The target is the bacterial divalent-cation tolerance protein CutA.

Target sequence: MTGINIVLTTCPSTEVAESIARKLVDEKLAACVNIISSVQSIYKWKGEVCAESECLLLIKTSVDRTEELKRMICEIHPYELPEVVVLNSTDGLKEYFEWVNNSVKREV

Starting nanobody, numbered sequentially along the chain: EVQLQASGGGFVQPGGSLRLSCAASGATSSLHTAGWFRQAPGKEREFVSAILLKNPDIHYYADSVKGRFTISRDNSKNTVYLQMNSLRAEDTATYYCAWFGPMGWGERHGYWGQGTQVTVSS

A model of the two together, with the target as the first chain:
């Protein structure tokens, strides 16, 4: 077990994505956030297919911080029903995972 | 149905100030975010600012307006404001307010006001 999750969420603009990413890092809820601009989101909403340009956040955090991270995202996200999906990592570079864990440790 | 009334645009010299208002009427309880967007001639509409309706302490700004514009909500009214200070020529645009439902800021996720013109020129 790696003890590390990757959390995915989408945002309506780069400015919102950067603001959320900075907040999560500042609160020690994420070690790193990758922002992938210009993703196209295609989905059905109220009976119609929608296509929108969004930003995707890849958020690296520990298993221990994931529940608080999800709550913070839902609190600050501009959508009432944001995409928040958790992926459990199965393997990776040990030293990188140690850095992620240390970066999000709660202060005593 | 929700109706939005945007007002407060006008002509102003560089360095001046304007305050835009966006009053919402109708069934607004399902709406989550309100925001301001702008469109200059020949350009695509761009994000300016947004505020969470149920938690107004949470707000967002485009980089080009940070420190100059302030979005706010009147707690007693369904009205969102944009205070625009230190206006520049590049702020000239038609400004649109929008109130959005649960899942997005696309055309199908909310209600849009008619634009109000802001012109910054000597």
């Amino acid at each position: 077990m790696t003890g590390i999750n990757i959390v995915l969420t989408t945002c309506p603009s780069t400015e919102v994505a950067e603001s959320i990413a900075r907040k999560l890092v500042d609160e020690k809820l994420a070690a790193c956030v990758n922002i992938i601009s210009s993703v196209q989101s295609i989905y059905k909403w109220k009976g119609e297919v929608c296509a929108e340009s969004e930003c995707l956040l890849l958020i690296k955090t520990s298993v221990d911080r994931t529940e608080e991270l999800k709550r913070m995202i839902c609190e600050i996200h501009p959508y009432e029903l944001p995409e928040v999906v958790v992926l459990n990592s199965t393997d990776g570079l040990k030293e990188y995972f140690e850095w992620v864990n240390n970066s999000v440790k709660r202060e005593v | 149905e929700v109706q939005l009334q945007a007002s407060g645009g006008g002509f102003v010299q560089p360095g001046g100030s304007l305050r835009l208002s966006c009053a919402a009427s109708g069934a607004t309880s399902s709406l989550h975010t309100a925001g301001w967007f702008r469109q200059a001639p020949g350009k695509e509409r761009e994000f300016v600012s947004a505020i969470l309706l149920k938690n107004p302490d949470i707000h967002y700004y485009a980089d080009s307006v940070k420190g100059r514009f302030t979005i706010s909500r009147d707690n007693s009214k369904n009205t969102v404001y944009l205070q625009m200070n230190s206006l520049r020529a590049e702020d000239t645009a038609t400004y649109y307010c929008a109130w959005f439902g649960p899942m997005g800021w696309g055309e199908r996720h909310g209600y849009w006001g008619q634009g109000t013109q802001v012109t910054v020129s000597s």

Every structure and every effect on binding described here was predicted by computation, not measured.

The first variant made two changes in the binder's CDR3, Met103→Trp and Gly106→Lys. Met103 had rested against target Trp45 and Leu81, while Gly106 only grazed target Glu52. The modelled interaction got weaker, and the nanobody could no longer be placed reliably. Both changes added bulk, so crowding was plausible, but there were no trustworthy contacts to show where.

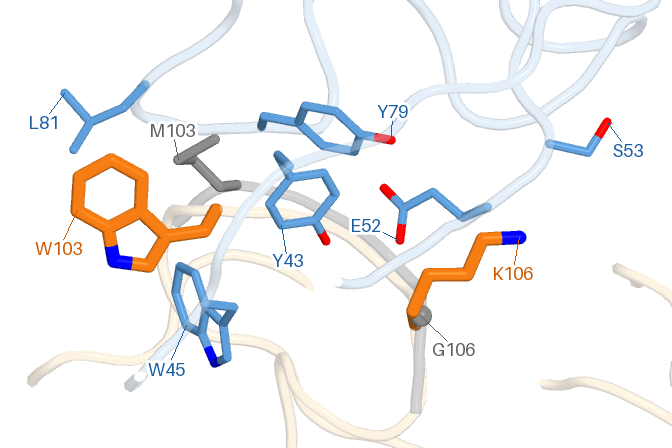
Met103→Trp and Gly106→Lys near target Trp45, Glu52 and Leu81, with old side chains gray, new ones orange and target residues blue. Each close-up shows one of several predicted models, with close polar atoms joined by dashes; the text counts only contacts that most of the models share.

With the starting design still the baseline, His32→Gln in CDR1 was paired with Ile58→Val in CDR2. The histidine had lain along target Pro78, Tyr79 and Glu80, and the isoleucine against target Ile76. The pair was predicted to impair binding. No dependable pose emerged, perhaps because removing a ring and shortening a hydrophobic side chain left less surface to cover this stretch.

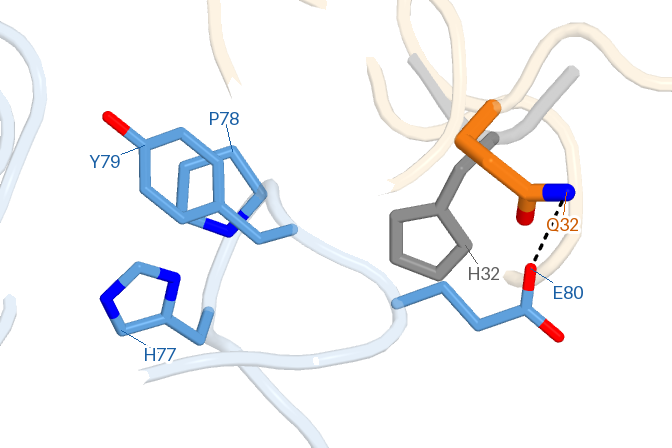
His32→Gln beside target His77, Pro78, Tyr79 and Glu80.

Gly104→Asp and Gly106→Glu replaced two CDR3 glycines that had brushed target Tyr79 and Glu52, respectively. This variant was expected to be a weaker binder. Its placement was uncertain, though two new carboxylates near target Glu52 would probably be repelled, and the loop may also have needed glycine's backbone freedom.

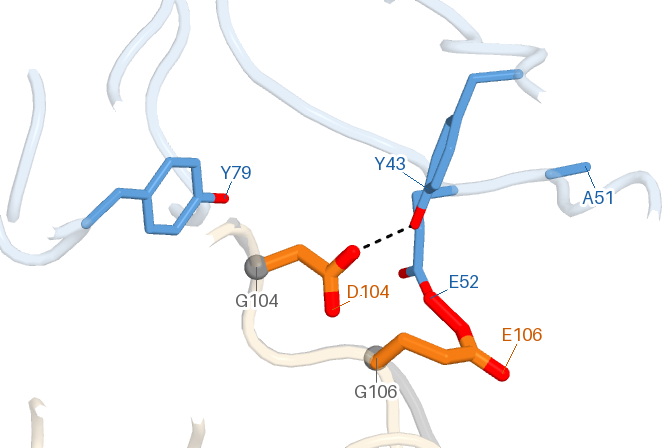
Gly104→Asp and Gly106→Glu with target Tyr43, Glu52 and Tyr79.

Next came Thr33→Leu in CDR1 and Asn55→Gly in CDR2. Thr33 had hydrogen-bonded to the backbone of target Pro78, whereas Asn55 had no consistent partner on the target. The modelled interaction got much weaker, with no settled binding geometry. Leucine cannot make that hydrogen bond, which made it the likelier cause, although a looser CDR2 could have contributed.

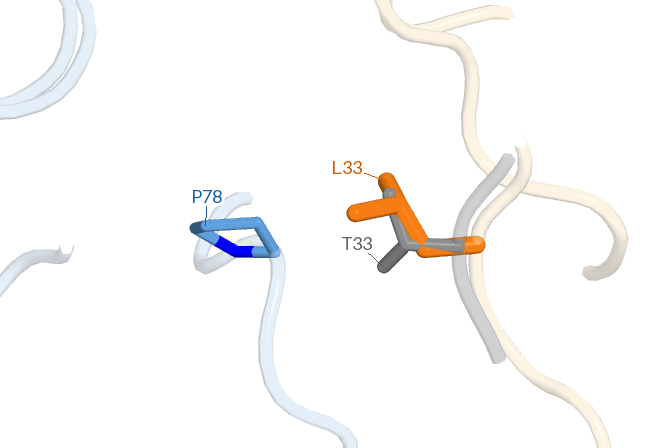
Thr33→Leu next to target Pro78.

Thr33→Val altered the same hydrogen-bonding position, this time alongside Trp105→Val in CDR3. The tryptophan had covered a largely hydrophobic patch of target Pro12, Val16, Pro78 and Tyr79. Together the changes were predicted to destabilize the complex severely, and its arrangement became unclear. Valine has threonine's shape without its hydroxyl and is far too small to stand in for an indole, so either loss could have mattered.

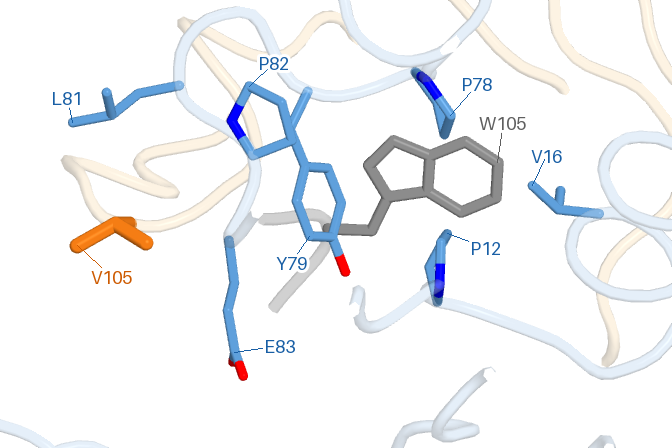
Trp105→Val, laid onto the earlier design's pose, among target Pro12, Val16, Pro78 and Tyr79.

Another CDR3 variant combined Gly106→Gln, at the fringe of target Glu52, with His109→Arg. His109 had sat against the target's strand residues Tyr43 and Trp45 and hydrogen-bonded to the tyrosine. A much weaker binder was expected. There was no reliable pose to inspect, but a long, flexible arginine may have fitted those aromatics less well than a compact ring, or glutamine may have crowded the loop.

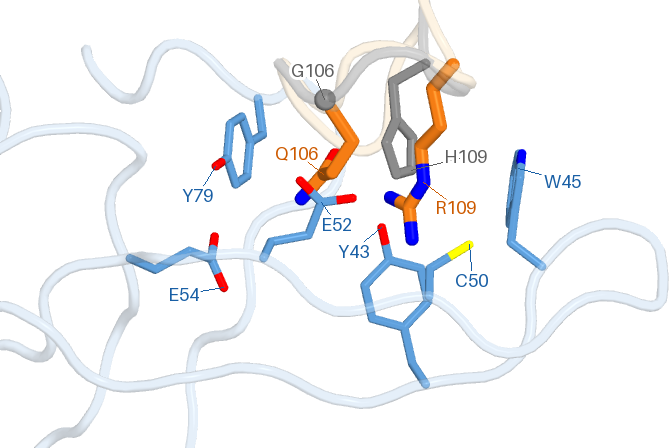
His109→Arg and Gly106→Gln near target Tyr43, Trp45 and Glu52.

Leu52→Ile in CDR2 was tried with Met103→Arg. Leu52 had only skimmed the target from Glu75 to Pro78, and Met103 had leaned on target Trp45 and Leu81. The pair was predicted to improve binding, and the variant became the baseline. Ile52 settled against target Pro78. Arg103 lay along target Trp45 and Tyr79 and hydrogen-bonded to the backbone of target Leu81, while binder Trp105 lost its contact with that tyrosine. Isoleucine's earlier branch may have suited the proline ring, and arginine apparently added a polar tip to methionine-like packing, but their contributions could not be separated.

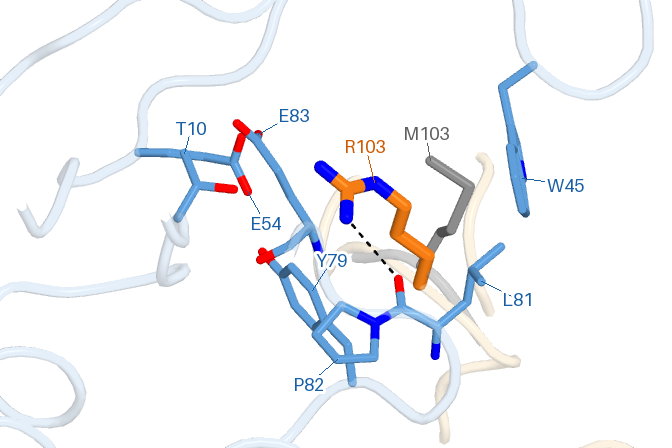
Met103→Arg among target Trp45, Glu54, Tyr79 and Leu81.

Ile52→Lys and Arg103→Thr then replaced both new residues, the first touching target Pro78 and the second target Trp45, Tyr79 and Leu81. The modelled interaction got far weaker, leaving no convincing docked position. Lysine put a charge where a hydrophobic contact had been, and threonine was probably too short to reach arginine's partners.

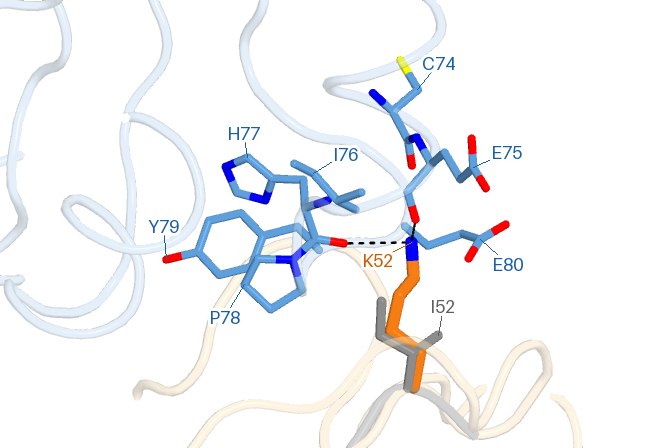
Ile52→Lys beside the target segment from Cys74 to Glu80.

In CDR3, Pro102→Val was combined with Gly104→Val. Pro102 had touched target Trp45 and made backbone-to-backbone hydrogen bonds with target Glu80 and Leu81, while Gly104 just reached target Tyr79. The changes were predicted to destabilize the complex. Val104 gained packing against that tyrosine, as did binder Ile52 against target Ile76, but Val102 kept only a faint contact with the target loop. The extra packing seemingly could not repay the lost backbone pairing.

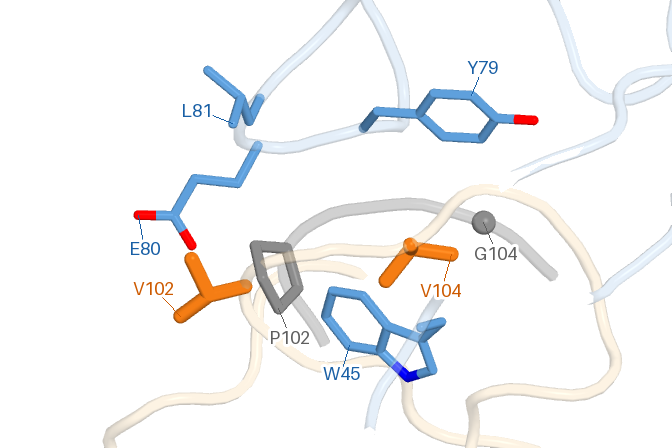
Pro102→Val and Gly104→Val with target Trp45, Tyr79, Glu80 and Leu81.

Gly104→Thr and Gly106→Asp gave polar side chains to the glycines bordering target Tyr79 and Glu52. This was predicted to impair binding greatly. Thr104 hydrogen-bonded to target Glu52 and binder His32 gained contact with target Pro78, but Asp106 sat close to the same glutamate. Repulsion between the carboxylates was a likely cause, consistent with the earlier acidic variant.

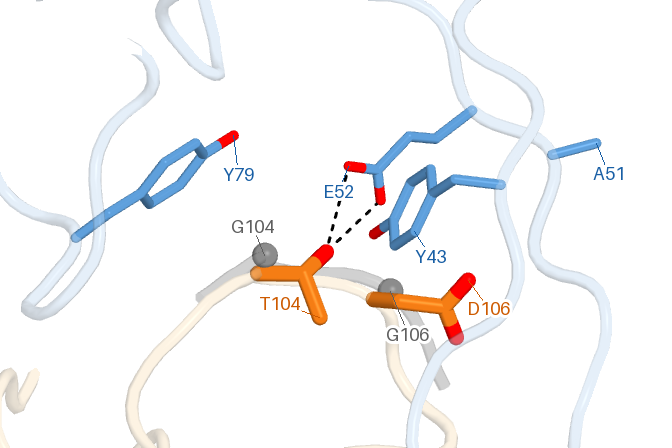
Gly104→Thr and Gly106→Asp near target Tyr43, Glu52 and Tyr79.

Thr33→Ser and Pro102→Gly changed two residues that held the target's backbone, Thr33 at target Pro78 and Pro102 at target Glu80 and Leu81. The binder's proline had also touched target Trp45. The modelled interaction got much stronger, and both changes were carried into the baseline. Ser33 kept its hydrogen bond and nestled against target Pro78, while Gly102 kept the backbone pairing and bonded further to target Glu80. Binder His32 now hydrogen-bonded to the backbone of target His77 and Tyr79, although framework Tyr60 of the binder lost contact with target Pro78. The smaller residues may have let CDR1 and CDR3 close more snugly on this loop.

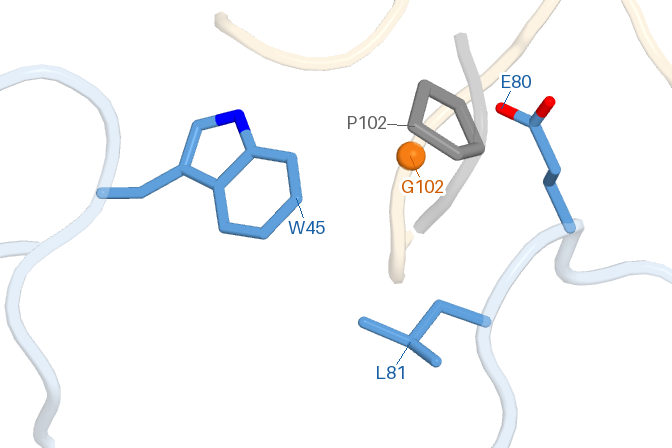
Pro102→Gly beside target Trp45, Glu80 and Leu81.

From there, Ser33→Lys replaced the serine bonded to target Pro78, and Gly104→Ser a glycine in glancing contact with target Glu52 and Tyr79. The variant was expected to be a far weaker binder and had no well-defined pose. Like leucine and valine before it, lysine removed the small hydroxyl side chain at position 33, a plausible cause, though Ser104 could have shared the blame.

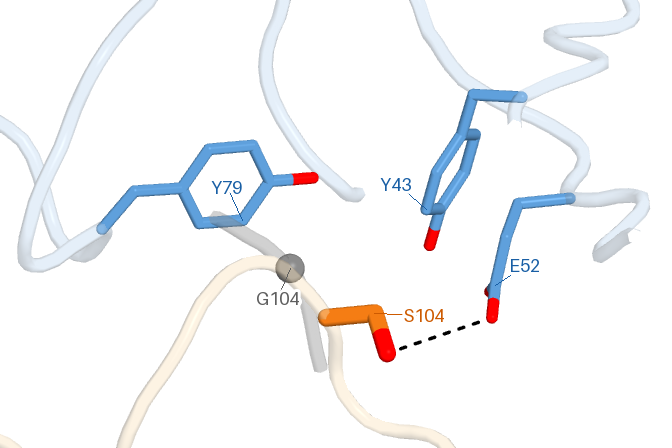
Gly104→Ser with target Tyr43, Glu52 and Tyr79.

Gly104→Ile came with Arg108→Lys. The glycine had scarcely met the target, whereas Arg108, further along CDR3, lay against target Glu48 and Cys50 and formed a salt bridge with the glutamate. The modelled interaction got weaker. Ile104 contacted target Tyr43, Glu52, Glu54 and Tyr79, but binder Arg103 lost the hold it had on target Tyr43 and Trp45 in this baseline, and Lys108 made no salt bridge. Isoleucine may have won its contacts by displacing a more useful neighbor.

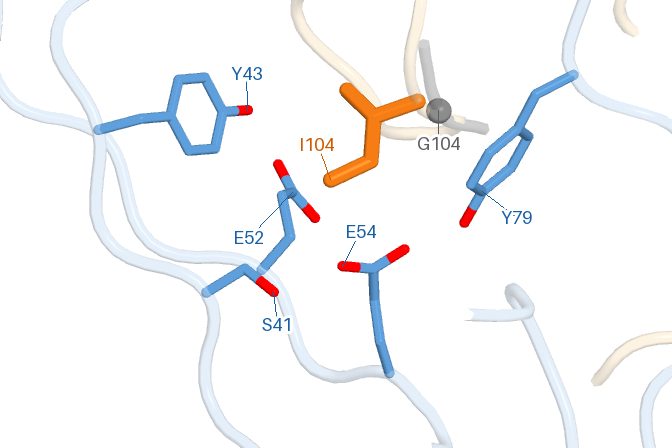
Gly104→Ile among target Tyr43, Glu52, Glu54 and Tyr79.

Ser33→Thr restored the original residue beside target Pro78, while Arg108→Ser shortened the side chain that reached target Glu48 and Cys50. Predicted binding was essentially unchanged, and the baseline was kept. Thr33 retained both the hydrogen bond and the packing, and Ser108 gave up the salt bridge. Elsewhere, binder Ile52 shifted from target Pro78 to Ile76, and binder Arg103 lost its hydrogen bond to target Tyr43. Unless opposing effects cancelled, the salt bridge was dispensable and either hydroxyl residue served at 33, which pointed to Gly102 as the main source of the earlier gain.

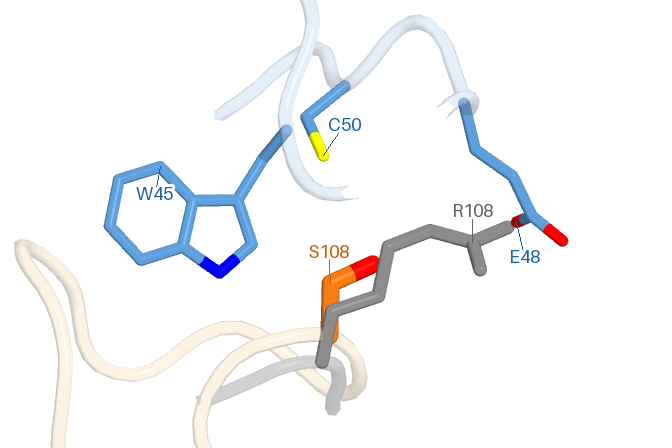
Arg108→Ser near target Trp45, Glu48 and Cys50.

Gly102→Pro and Arg103→Met returned two CDR3 positions to their starting residues. Gly102 had paired with target Glu80 and Leu81. Arg103 had lain against target Tyr43, Trp45 and Leu81, with a hydrogen bond to the tyrosine and a salt bridge to target Glu54. The reversal was predicted to destabilize the complex greatly. Backbone pairing survived, but the additional bond to target Glu80 disappeared, and methionine kept only the packing against target Trp45 and Leu81. Binder His32 also lost its bonds to the target backbone, suggesting that this part of CDR3 influenced how CDR1 sat.

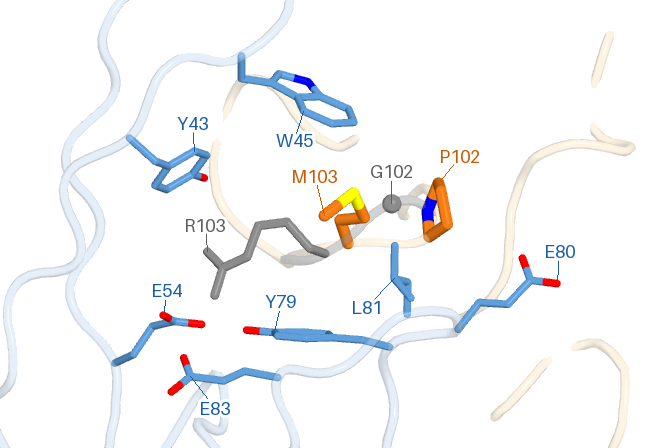
Arg103→Met and Gly102→Pro with target Tyr43, Trp45, Glu54, Glu80 and Leu81.

Trp105→Lys and Gly106→Phe changed the tryptophan covering target Pro12, Val16, Pro78 and Tyr79 and the glycine next to target Glu52. A far weaker binder was expected, and its orientation was unresolved. A charged amine would be a poor match for that hydrophobic patch, and there may have been no room for a phenyl ring at 106.

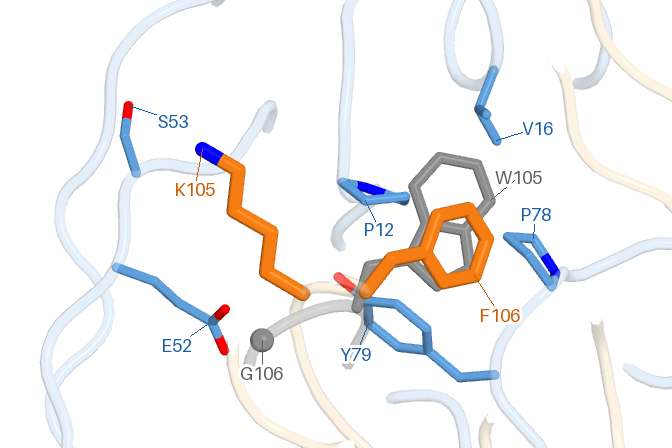
Trp105→Lys and Gly106→Phe near target Pro12, Val16, Glu52, Pro78 and Tyr79.

His32→Asn was paired with Gly104→Ile. His32 had bonded to the backbone of target His77 and Tyr79 and lain along target Pro78 to Glu80, while Gly104 bordered target Glu52 and Tyr79. The modelled interaction got much weaker. Asn32 bonded instead to the backbone of target Pro78 and packed only against target Glu80. Ile104 made the same contacts as before, and binder Arg103 lost target Tyr43 and Glu54. Poorer coverage of the loop and displacement of the arginine probably both contributed.

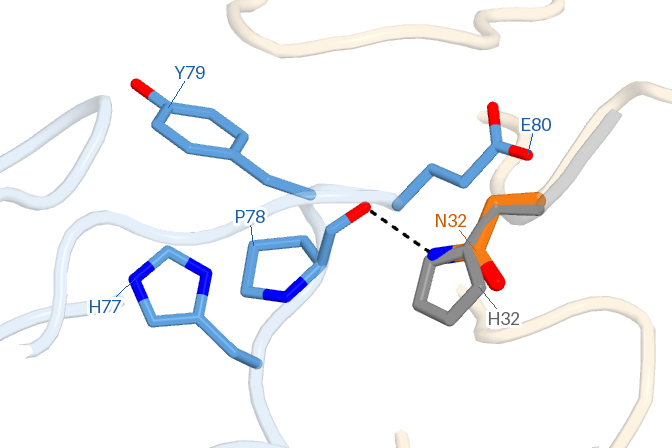
His32→Asn beside target His77, Pro78, Tyr79 and Glu80.

Gly102→Pro was also tried with His109→Asn. The glycine had bonded to target Glu80 and Leu81, and the histidine had both packed against and hydrogen-bonded to target Tyr43 and Trp45. These changes were predicted to impair binding severely. Asn109 hardly reached the target. Pro102 kept the backbone pairing and touched target Trp45, but binder His32 again lost its hydrogen bonds and binder Ser33 its packing. Seeing this in both proline reversions suggested that the ring hindered the seating of CDR1, though losing His109 could have cost as much.

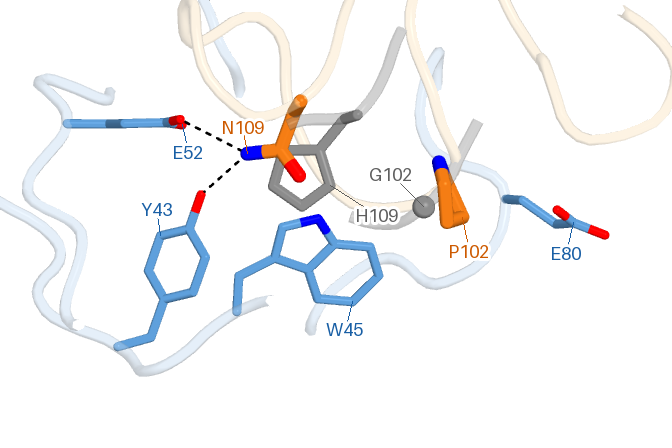
Gly102→Pro and His109→Asn with target Tyr43, Trp45, Glu52 and Glu80.

Arg103→Tyr and Gly104→Leu replaced the arginine spanning target Tyr43, Trp45, Glu54 and Leu81 and the glycine near target Glu52 and Tyr79. The variant was expected to be a much weaker binder. Tyr103 rested on target Trp45 and Leu81 without arginine's polar bonds, and Leu104 met target Tyr43 and Tyr79. Binder Trp105 lost its packing against target Val16, as did binder Arg108 against target Glu48. Added bulk probably shifted the loop, while the charge that complemented target Glu54 was gone.

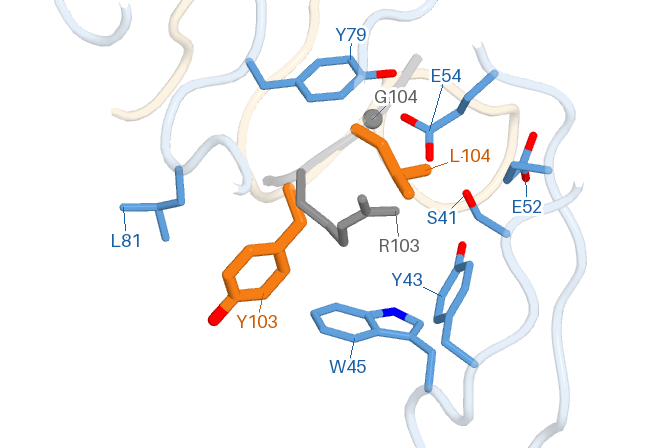
Arg103→Tyr and Gly104→Leu among target Tyr43, Trp45, Glu54, Tyr79 and Leu81.

The best design overall carried Thr33→Ser, Leu52→Ile, Pro102→Gly and Met103→Arg. It was expected to be a much stronger binder than the starting nanobody, although its interface was predicted with only moderate confidence.

Final sequence: EVQLQASGGGFVQPGGSLRLSCAASGATSSLHSAGWFRQAPGKEREFVSAIILKNPDIHYYADSVKGRFTISRDNSKNTVYLQMNSLRAEDTATYYCAWFGGRGWGERHGYWGQGTQVTVSS

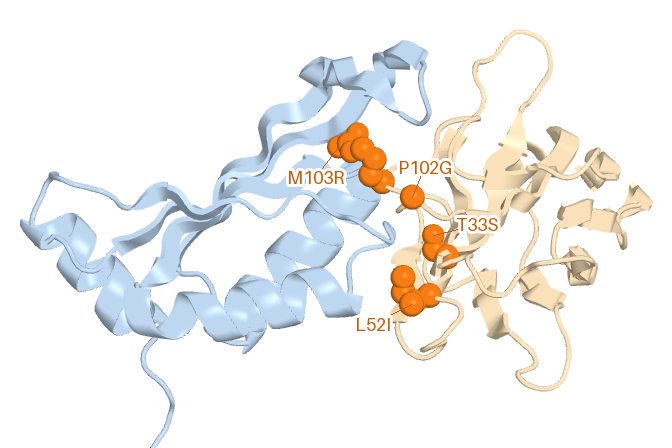
The whole final complex, with the target pale blue, the binder pale orange and side chains that differ from the start as orange spheres.

The predictions favored a binder that closely gripped the backbone of the target loop from His77 to Leu81. That meant histidine at binder position 32, a small hydroxyl side chain at 33 and glycine at 102, supported by hydrophobic Ile52 and Ile58. They also favored a large aromatic at 105 over target Pro12, Val16, Pro78 and Tyr79, a long cationic side chain at 103 that crossed target Tyr43 and Trp45 to reach Glu54, and a hydrogen-bonding ring at 109 against those same aromatics. The binder's framework residues Phe47, Tyr60 and Ala62 covered the target helix around Glu15 to Ile20 but were never varied, and its Arg108 salt bridge appeared optional.

Because changes always came in pairs, these single-position preferences remained inferences. The predictions disfavored losing the hydroxyl at binder position 33, replacing the rings at 32, 105 or 109, restoring proline at 102, and bringing acidic groups near target Glu52. Every variant that put a side chain on binder Gly104 or Gly106 was predicted to bind more weakly, even when it made new contacts, so both were best left as glycine.